The site on this Flavobacteriales formyl transferase domain protein posed a mixed chemical problem. Its helices presented aromatic and aliphatic side chains interspersed with charged ones, and a nearby strand offered backbone hydrogen-bonding groups. A binder had to cover the nonpolar surface without burying polar groups unpartnered.

Target sequence: MTIHLIAHSFDYIGKRTRYIPRLGWLGYHPSLLPRHRGRSAIEWAIKMHDAITGGTVFWLNAGIDRGDIAYQDWCFIPPEYYLNPKERATDLWRDELLPMGLKLFETAFKDILNGVIKRTPQDKRFSTFEPDTNVKDIYKPDLLMLEQFAGEST

Starting 69-residue minibinder: MSDLLDQFKKAYKEVEKELKEHEKSGKKDDKNKELKLKREFLKNMIERLENSDDKDLKKLNDVRVIFFI

Predicted complex (target, then binder):
Amino acid sequence: MTIHLIAHSFDYIGKRTRYIPRLGWLGYHPSLLPRHRGRSAIEWAIKMHDAITGGTVFWLNAGIDRGDIAYQDWCFIPPEYYLNPKERATDLWRDELLPMGLKLFETAFKDILNGVIKRTPQDKRFSTFEPDTNVKDIYKPDLLMLEQFAGEST
Amino acid sequence: MSDLLDQFKKAYKEVEKELKEHEKSGKKDDKNKELKLKREFLKNMIERLENSDDKDLKKLNDVRVIFFI
Repeated sequence: MTIHLIAHSFDYIGKRTRYIPRLGWLGYHPSLLPRHRGRSAIEWAIKMHDAITGGTVFWLNAGIDRGDIAYQDWCFIPPEYYLNPKERATDLWRDELLPMGLKLFETAFKDILNGVIKRTPQDKRFSTFEPDTNVKDIYKPDLLMLEQFAGEST
Repeated sequence: MSDLLDQFKKAYKEVEKELKEHEKSGKKDDKNKELKLKREFLKNMIERLENSDDKDLKKLNDVRVIFFI
């Protein structure tokens, strides 16, 4: 089902709220949070023709991919990937976002050992949440939100 | 509270169990693919932690880790 990489479990914080570890819970999401929250984030970054994507290590809260950012890094999306988003998402994971996540986690753990705790709130104005790529007729992009921000510009 | 290496090892075992159960259903779908990607990440993280010269890193217990979203 649509949340398998996320939820071998449900939201760990929501399911285990009786005990919260001393510092909290860390997760890795293969997008430049707050952009592309939720599933298929790599494929969506390619489908939307983003010039860059990246990975985010973040502190979990009750919202999907909404917790404070601990570490983030980025990479280019080669323009030739736009032709085959689903297949190329696997390539981007293997070549860029998997190694990036390993490095970001290790950096976070080393900082915690040294007493360095990084937490940066996500800016909700840039948050996006795309539907499962296998659900064609249910979700449209948030064009209304774009109109709202355009009315607030400069 | 479990230390960091134990947390990743436990998550790896859970993913392998779920992948085995899913493969018995005979379905070859996006869930199967996602489980394999998660397994690959967890395996690499375990190897990275086991090969680290920093013994305190493996024993970190001030934080819980989930694989990702």

All structures and binding outcomes described here were computed, and none was measured. A script chose the substitutions, and each candidate was compared with its parent, the best design up to that point.

## Candidate 1

E18P, L57Y, V63L and V65A together were predicted to be strongly deleterious. No reliable pose emerged. In the parent, binder Leu57 and Val65 both lay against target Phe109, while binder Val63 met target Leu26 and Trp59. Resizing these side chains may have spoiled the fit, and proline may have disrupted the binder's first helix.

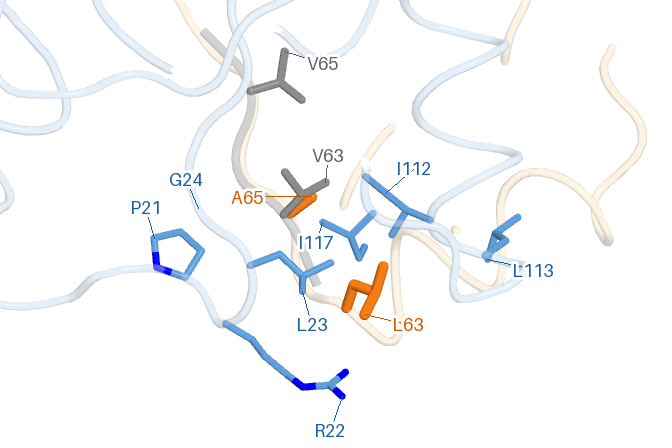
V63L and V65A overlaid on the parent's pose near target Leu23, Ile112 and Leu113, with old side chains gray, new ones orange and target residues blue. Each close-up shows one of several predicted models, with close polar atoms joined by dashes; the text follows the consensus of the predictions, so the two can differ.

## Candidate 2

The pair V15S and D54P greatly underperformed in silico. Binder position 15 made no stable contact either way, and Pro54 lost the aspartate's glancing touch on target Leu113. The pose shifted, taking binder Phe8 and Leu57 off target Phe109 as binder Met45 reached it. Such peripheral substitutions may have acted through the binder's own fold.

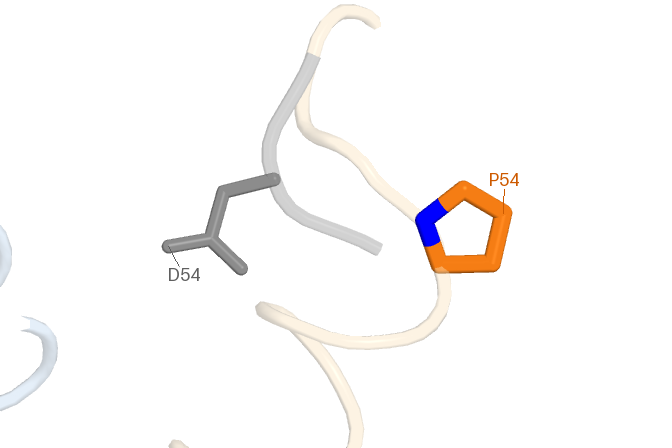
D54P, with the parent overlaid on the new pose and no target residue near enough to draw.

## Candidate 3

L4Y, K31Y, M45V and D62K were expected to reduce affinity sharply. The binder adopted a different pose. Its Asp62 had formed a salt bridge with target Arg22 and a backbone hydrogen bond with target Leu23; Lys62 kept neither, plausibly because lysine repels arginine. Binder Tyr4 and Val45 only grazed the target, where their predecessors had rested on its Phe109 and Leu102. Binder Tyr31 gained a contact with target Arg39.

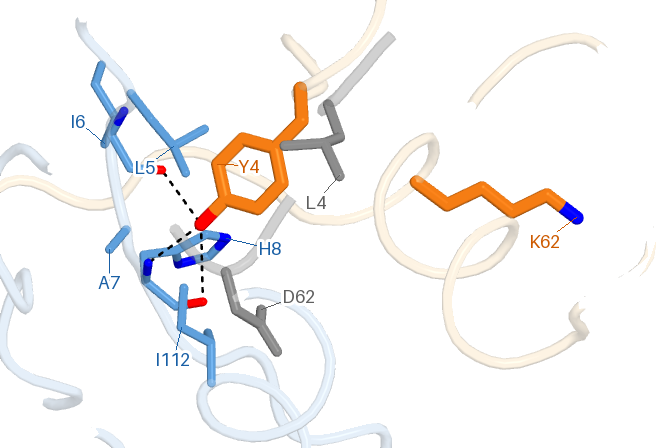
D62K and L4Y, with the parent overlaid on the new pose, near target Leu5, Ile6, His8 and Ile112.

## Candidate 4

Combining E40L with F41Y was computed to be highly unfavorable, and the pose became uncertain. Binder Glu40 had touched target Leu98, while binder Phe41 had filled a pocket lined by target Tyr28, Trp93, Leu98, Gly101, Leu102 and Phe105. A tyrosine hydroxyl could be costly in such a snug, largely nonpolar space, although its effect was not separated from that of E40L.

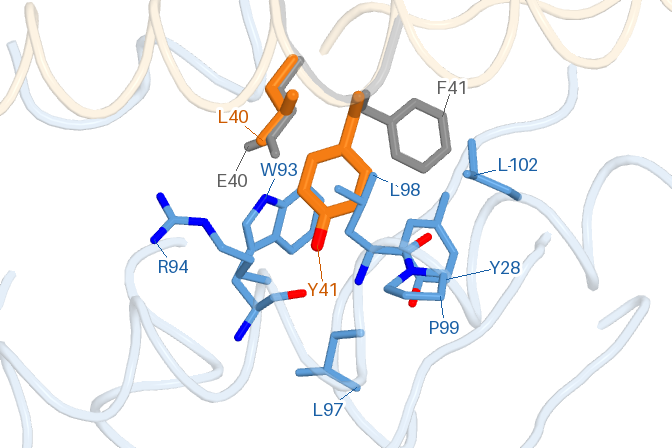
F41Y and E40L overlaid on the parent's pose near target Tyr28, Trp93, Leu98 and Leu102.

## Candidate 5

With D56L and L57T, the binder underperformed its parent in silico. Binder Leu57 had spanned target Phe109, Lys110 and Leu113, whereas the shorter, more polar threonine held no lasting contact. Binder Leu56 reached target Phe109 as well as Leu113, but apparently could not compensate. The shifted pose also broke the salt bridge from binder Asp30 to target Lys86 and brought binder Lys33 near that like charge.

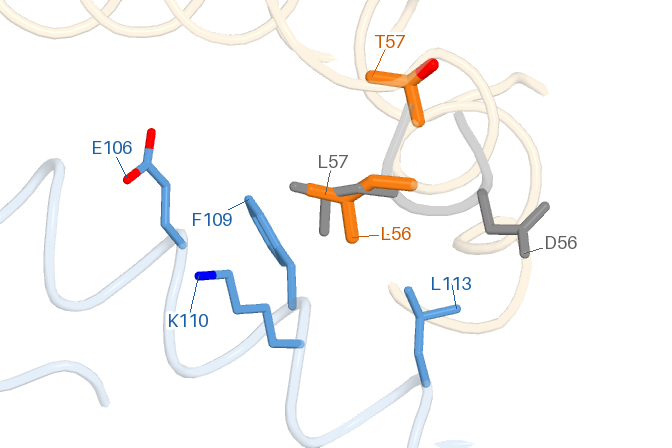
L57T and D56L beside target Glu106, Phe109, Lys110 and Leu113.

## Candidate 6

A large loss of affinity was predicted for F8V, F41W, D62N and V63T. The complex could not be modelled with confidence. Tryptophan may have overfilled the pocket that held binder Phe41, and valine offered less surface to target Phe109 than binder Phe8 had. Asparagine removed the charge that paired with target Arg22, and threonine put a hydroxyl where valine had met target Leu26 and Trp59.

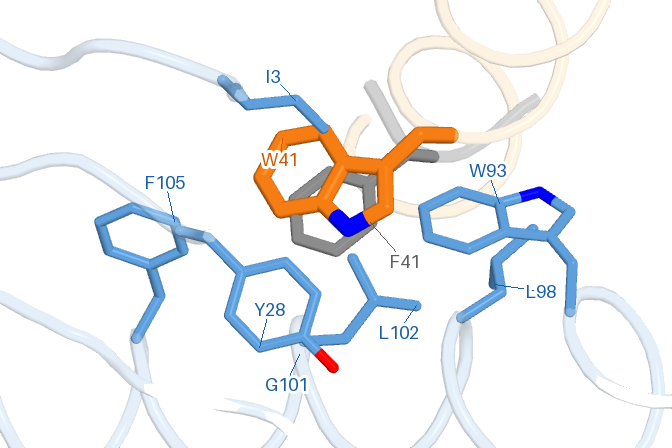
F41W among target Tyr28, Trp93, Leu98, Leu102 and Phe105.

## Candidate 7

S2L, D62E, V65I and I66A were expected to enhance affinity, and this candidate became the parent. Binder Ile65 retained the contacts with target Phe105 and Phe109, and its extra carbon may have filled that space better. Binder Ala66 let go of target Leu60 but kept the backbone hydrogen bond to target Leu26. Binder Glu62 likewise kept its backbone bond to target Leu23, though the salt bridge to Arg22 disappeared. Binder Leu2 stayed outside the interface. These contacts did not single out a source for the gain.

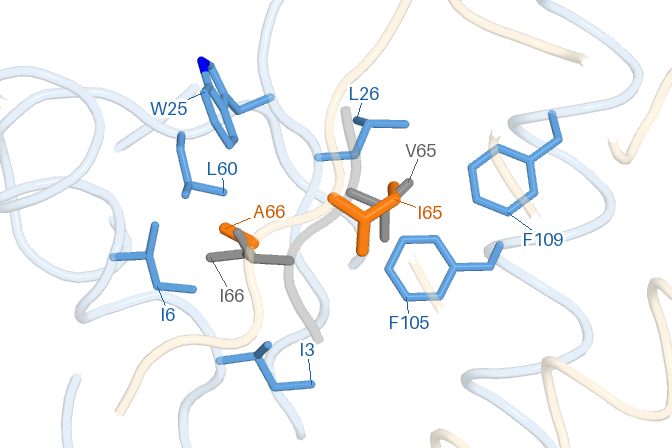
I66A and V65I near target Trp25, Leu26, Leu60, Phe105 and Phe109.

## Candidate 8

The set E34F, L60I, V63M and F68M was predicted to be severely deleterious and gave no dependable pose. Phenylalanine could not replace the parent's salt bridge from binder Glu34 to target Arg39. Binder Leu60 had fitted against target Phe109, Ile112 and Leu113, and binder Val63 against target Leu23 and Trp59, so their shapes may have mattered as well as their hydrophobicity. Binder Phe68 had no stable contact in this parent.

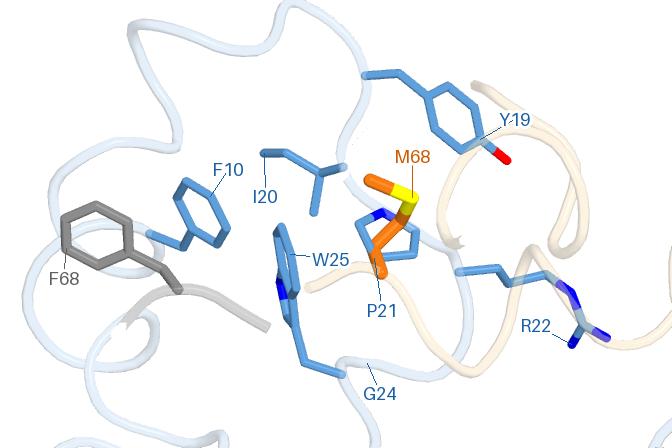
F68M overlaid on the parent's pose near target Phe10, Tyr19, Pro21 and Trp25.

## Candidate 9

N44I with I65Y underperformed by a wide margin in silico. Binder position 44 still touched target Leu102, but Tyr65 left target Phe105 and Phe109 and merely brushed Phe10. As the pose moved, binder Leu57 also lost target Phe109. A space that accepted valine and isoleucine was probably a poor match for a long, hydroxyl-bearing ring.

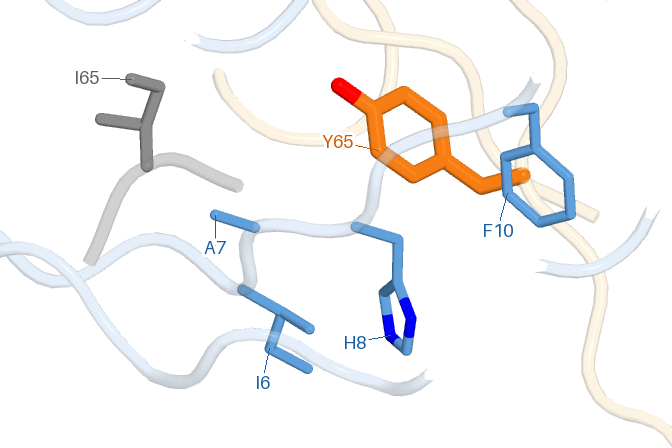
I65Y, with the parent overlaid on the new pose, near target Ile6, Ala7, His8 and Phe10.

## Candidate 10

M1H and Q7F were computed to be unfavorable. Neither binder position had engaged the target steadily in the parent, and afterward only His1 grazed target Tyr19. The pose nevertheless shifted: binder Asp30 paired with target Arg94, while binder Glu34 lost target Arg39 and binder Leu37 lost target Trp93. Local contacts did not explain the movement.

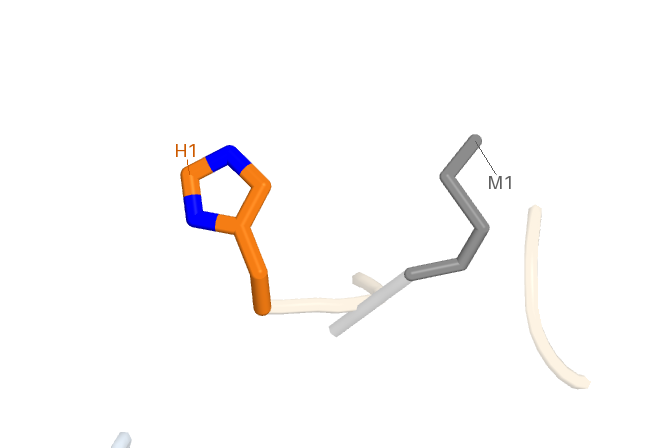
M1H, with the parent overlaid on the new pose and no target residue within drawing range.

## Candidate 11

Introducing E34N and D54P was expected to reduce affinity substantially. Neutral binder Asn34 lay against target Arg94 and Leu98, replacing the salt bridge to Arg39, and binder Pro54 again made no stable contact. In the displaced pose, binder Leu37 and Glu40 left target Trp93 and Leu98. Both candidates containing Pro54 had now fared poorly, which cast suspicion on it without isolating it.

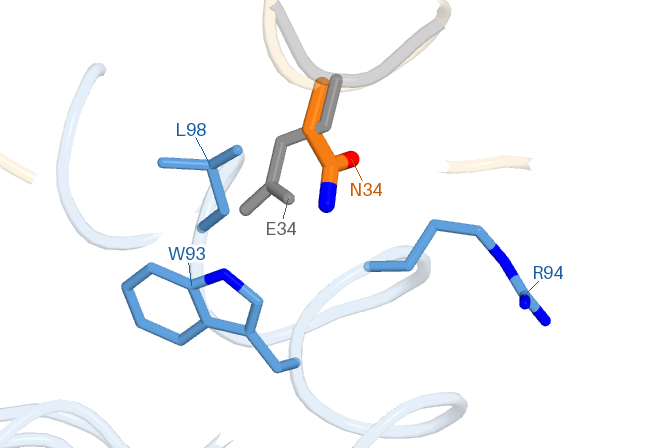
E34N, with the parent overlaid on the new pose, near target Trp93, Arg94 and Leu98.

## Candidate 12

L2P, K33T, F41V and E62F were predicted to be deleterious. Binder Val41 only skimmed the target, suggesting that it was too small for the phenylalanine's pocket. Binder Thr33 lost the lysine's hydrogen bonds to target Thr90 and the Lys86 backbone. The pose shifted, and binder Phe62 met target Phe10 and Leu113 in place of the backbone bond to Leu23. Position 2 remained outside the interface.

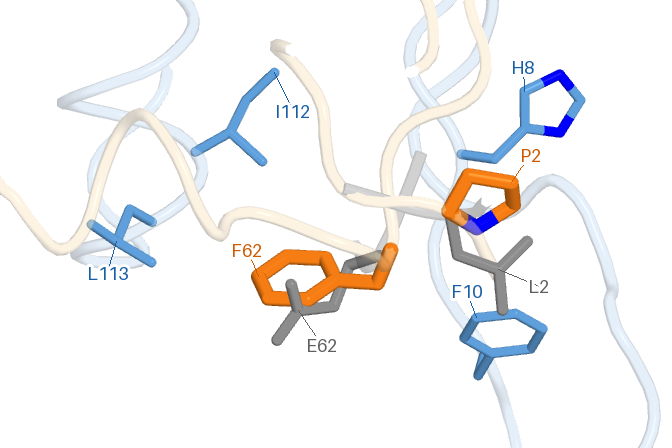
E62F and L2P, with the parent overlaid on the new pose, near target His8, Phe10, Ile112 and Leu113.

## Candidate 13

K38L together with F67I outperformed the parent in silico, and both were carried forward. Binder position 38 had no stable target contact before or after, and Ile67 touched target Phe105 as Phe67 had. The gains appeared along the binder's second helix, where Leu37 formed a backbone hydrogen bond to target Trp93, Glu40 a salt bridge with target Arg94, and Asn44 a contact with target Leu98. Either substitution may have helped that helix settle.

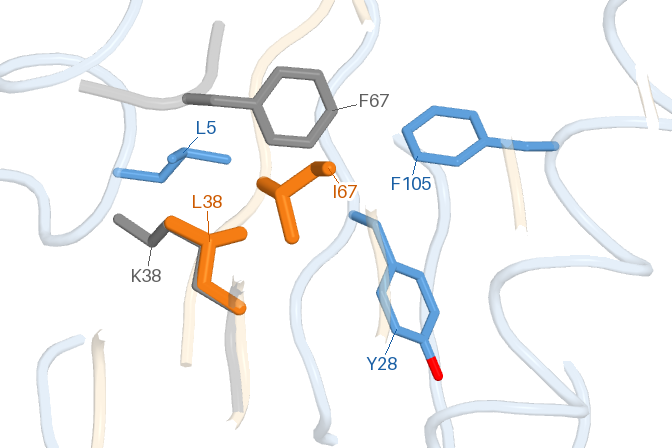
F67I and K38L, with the parent overlaid on the new pose, near target Leu5, Tyr28 and Phe105.

## Candidate 14

F8Y, E34D, L38K and E62M were computed to be markedly unfavorable. Binder Tyr8 still met target Phe109, and binder Met62 kept the backbone bond to target Leu23 but not that to Arg22. Binder Asp34 lost the salt bridge to target Arg39, perhaps for lack of reach. Restored Lys38 made no stable contact, yet the new bonds to target Trp93 and Arg94 vanished, consistent with an indirect role for Leu38 but not proof of one.

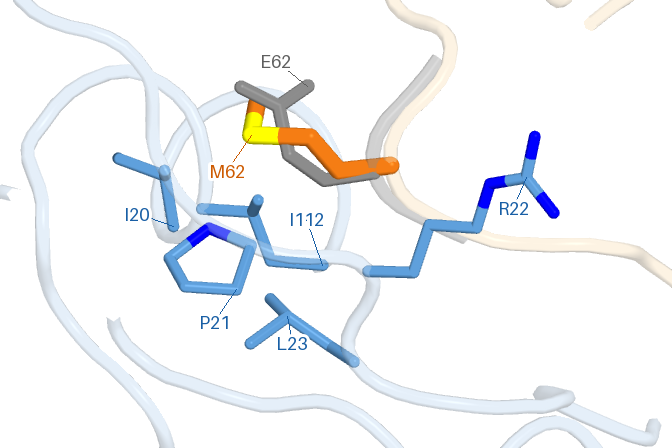
E62M beside target Ile20, Pro21, Arg22, Leu23 and Ile112.

## Candidate 15

For D56A and K59R, the prediction was a steep reduction in affinity. Binder Ala56 stayed on target Leu113, and binder Arg59, unlike the lysine, hydrogen-bonded to the backbone of target Ile112 and Leu113. However, the pose shifted, and binder Asp30 and Glu34 lost their salt bridges to target Lys86 and Arg39. New bonds at one edge apparently did not offset losses elsewhere.

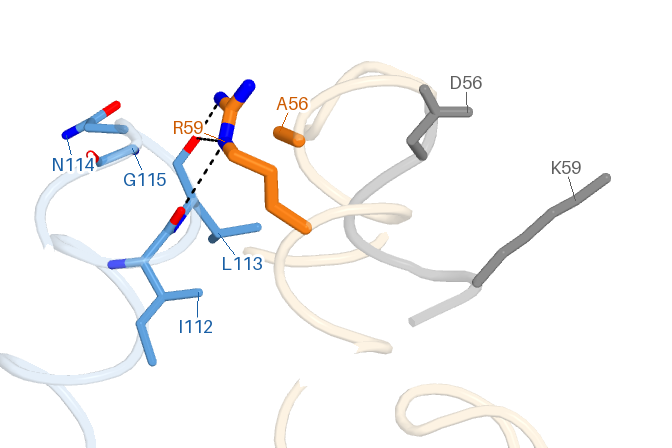
K59R and D56A, with the parent overlaid on the new pose, near target Ile112, Leu113, Asn114 and Gly115.

## Candidate 16

L4F, E18Q, E40M and I69M underperformed heavily in silico. Binder Met40 preserved the contacts with target Arg94 and Leu98 but could not form a salt bridge. Binder Phe4 remained on target Phe109, possibly crowding binder Phe8, which left it as the pose shifted. Binder Met69 kept target Trp93 and added a backbone bond to Ser40, while position 18 stayed clear of the target.

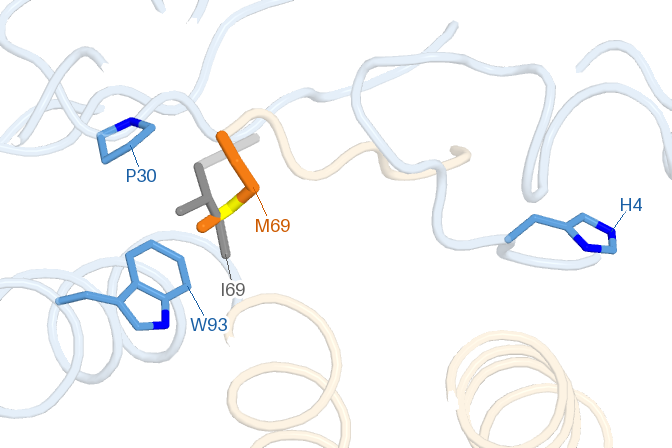
I69M near target His4, Pro30 and Trp93.

## Candidate 17

L37R, L57E, I65N and F68V were predicted to be strongly deleterious, with no trustworthy pose. The first three put charged or polar groups where aliphatic side chains had covered target Trp93, Phe105 and Phe109, probably making burial costly. Valine also removed the ring of binder Phe68, which in this parent lay against target Tyr28, His29, Phe58 and Leu60.

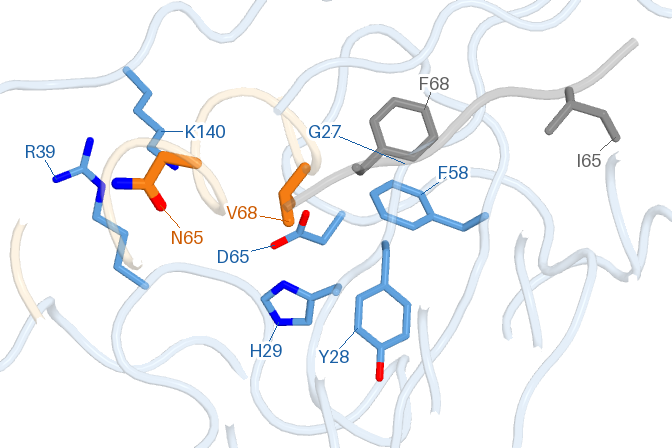
F68V and I65N near target Gly27, Tyr28, His29, Arg39 and Phe58.

## What the predictions favor

Candidate 13 was the best design overall, carrying S2L, K38L, D62E, V65I, I66A and F67I. It far outperformed the starting binder in silico, with a confidently modelled interface.

Final sequence: MLDLLDQFKKAYKEVEKELKEHEKSGKKDDKNKELKLLREFLKNMIERLENSDDKDLKKLNEVRIAIFI

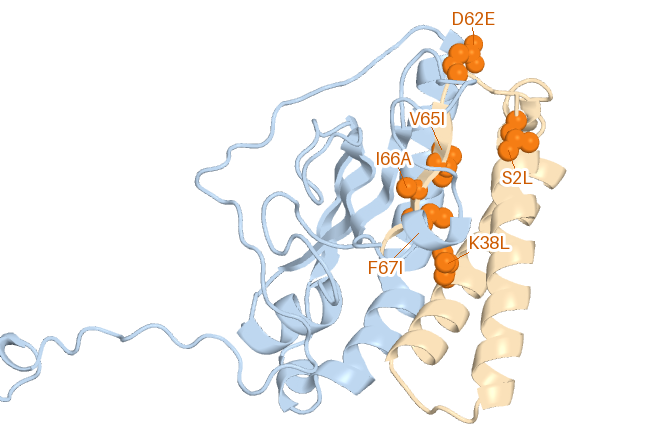
The final complex, with the target pale blue, the binder pale orange and side chains that differ from the start as orange spheres.

Because substitutions always came in groups, preferences at single positions remained inferences. The predictions favored a nonpolar core, with binder Phe41 in the pocket around target Tyr28, Trp93, Leu102 and Phe105, and binder Leu37 on target Trp93. Target Phe109 was covered by binder Leu4, Phe8, Leu57, Leu60 and a compact branched residue at 65, isoleucine in the best design.

They also favored backbone pairing of binder residues 62 to 68 with the target stretch from Arg22 to Tyr28. This segment held valine at 63, accommodated alanine at 66 and isoleucine at 67, and placed Phe68 against target Tyr28 and Phe58. Acidic side chains suited the rim, where binder Asp30, Glu34 and Glu40 paired with target Lys86, Arg39 and Arg94, and an acid was also preferred at binder position 62. Binder Arg48 supplied the opposite charge for target Glu106.

The changes to avoid, on these predictions, were resizing Phe41, putting polar or aromatic groups at binder positions 57 and 65, shortening or neutralizing Glu34, neutralizing Glu40, and placing proline at 54. New peripheral contacts did not compensate when the established pose was disturbed.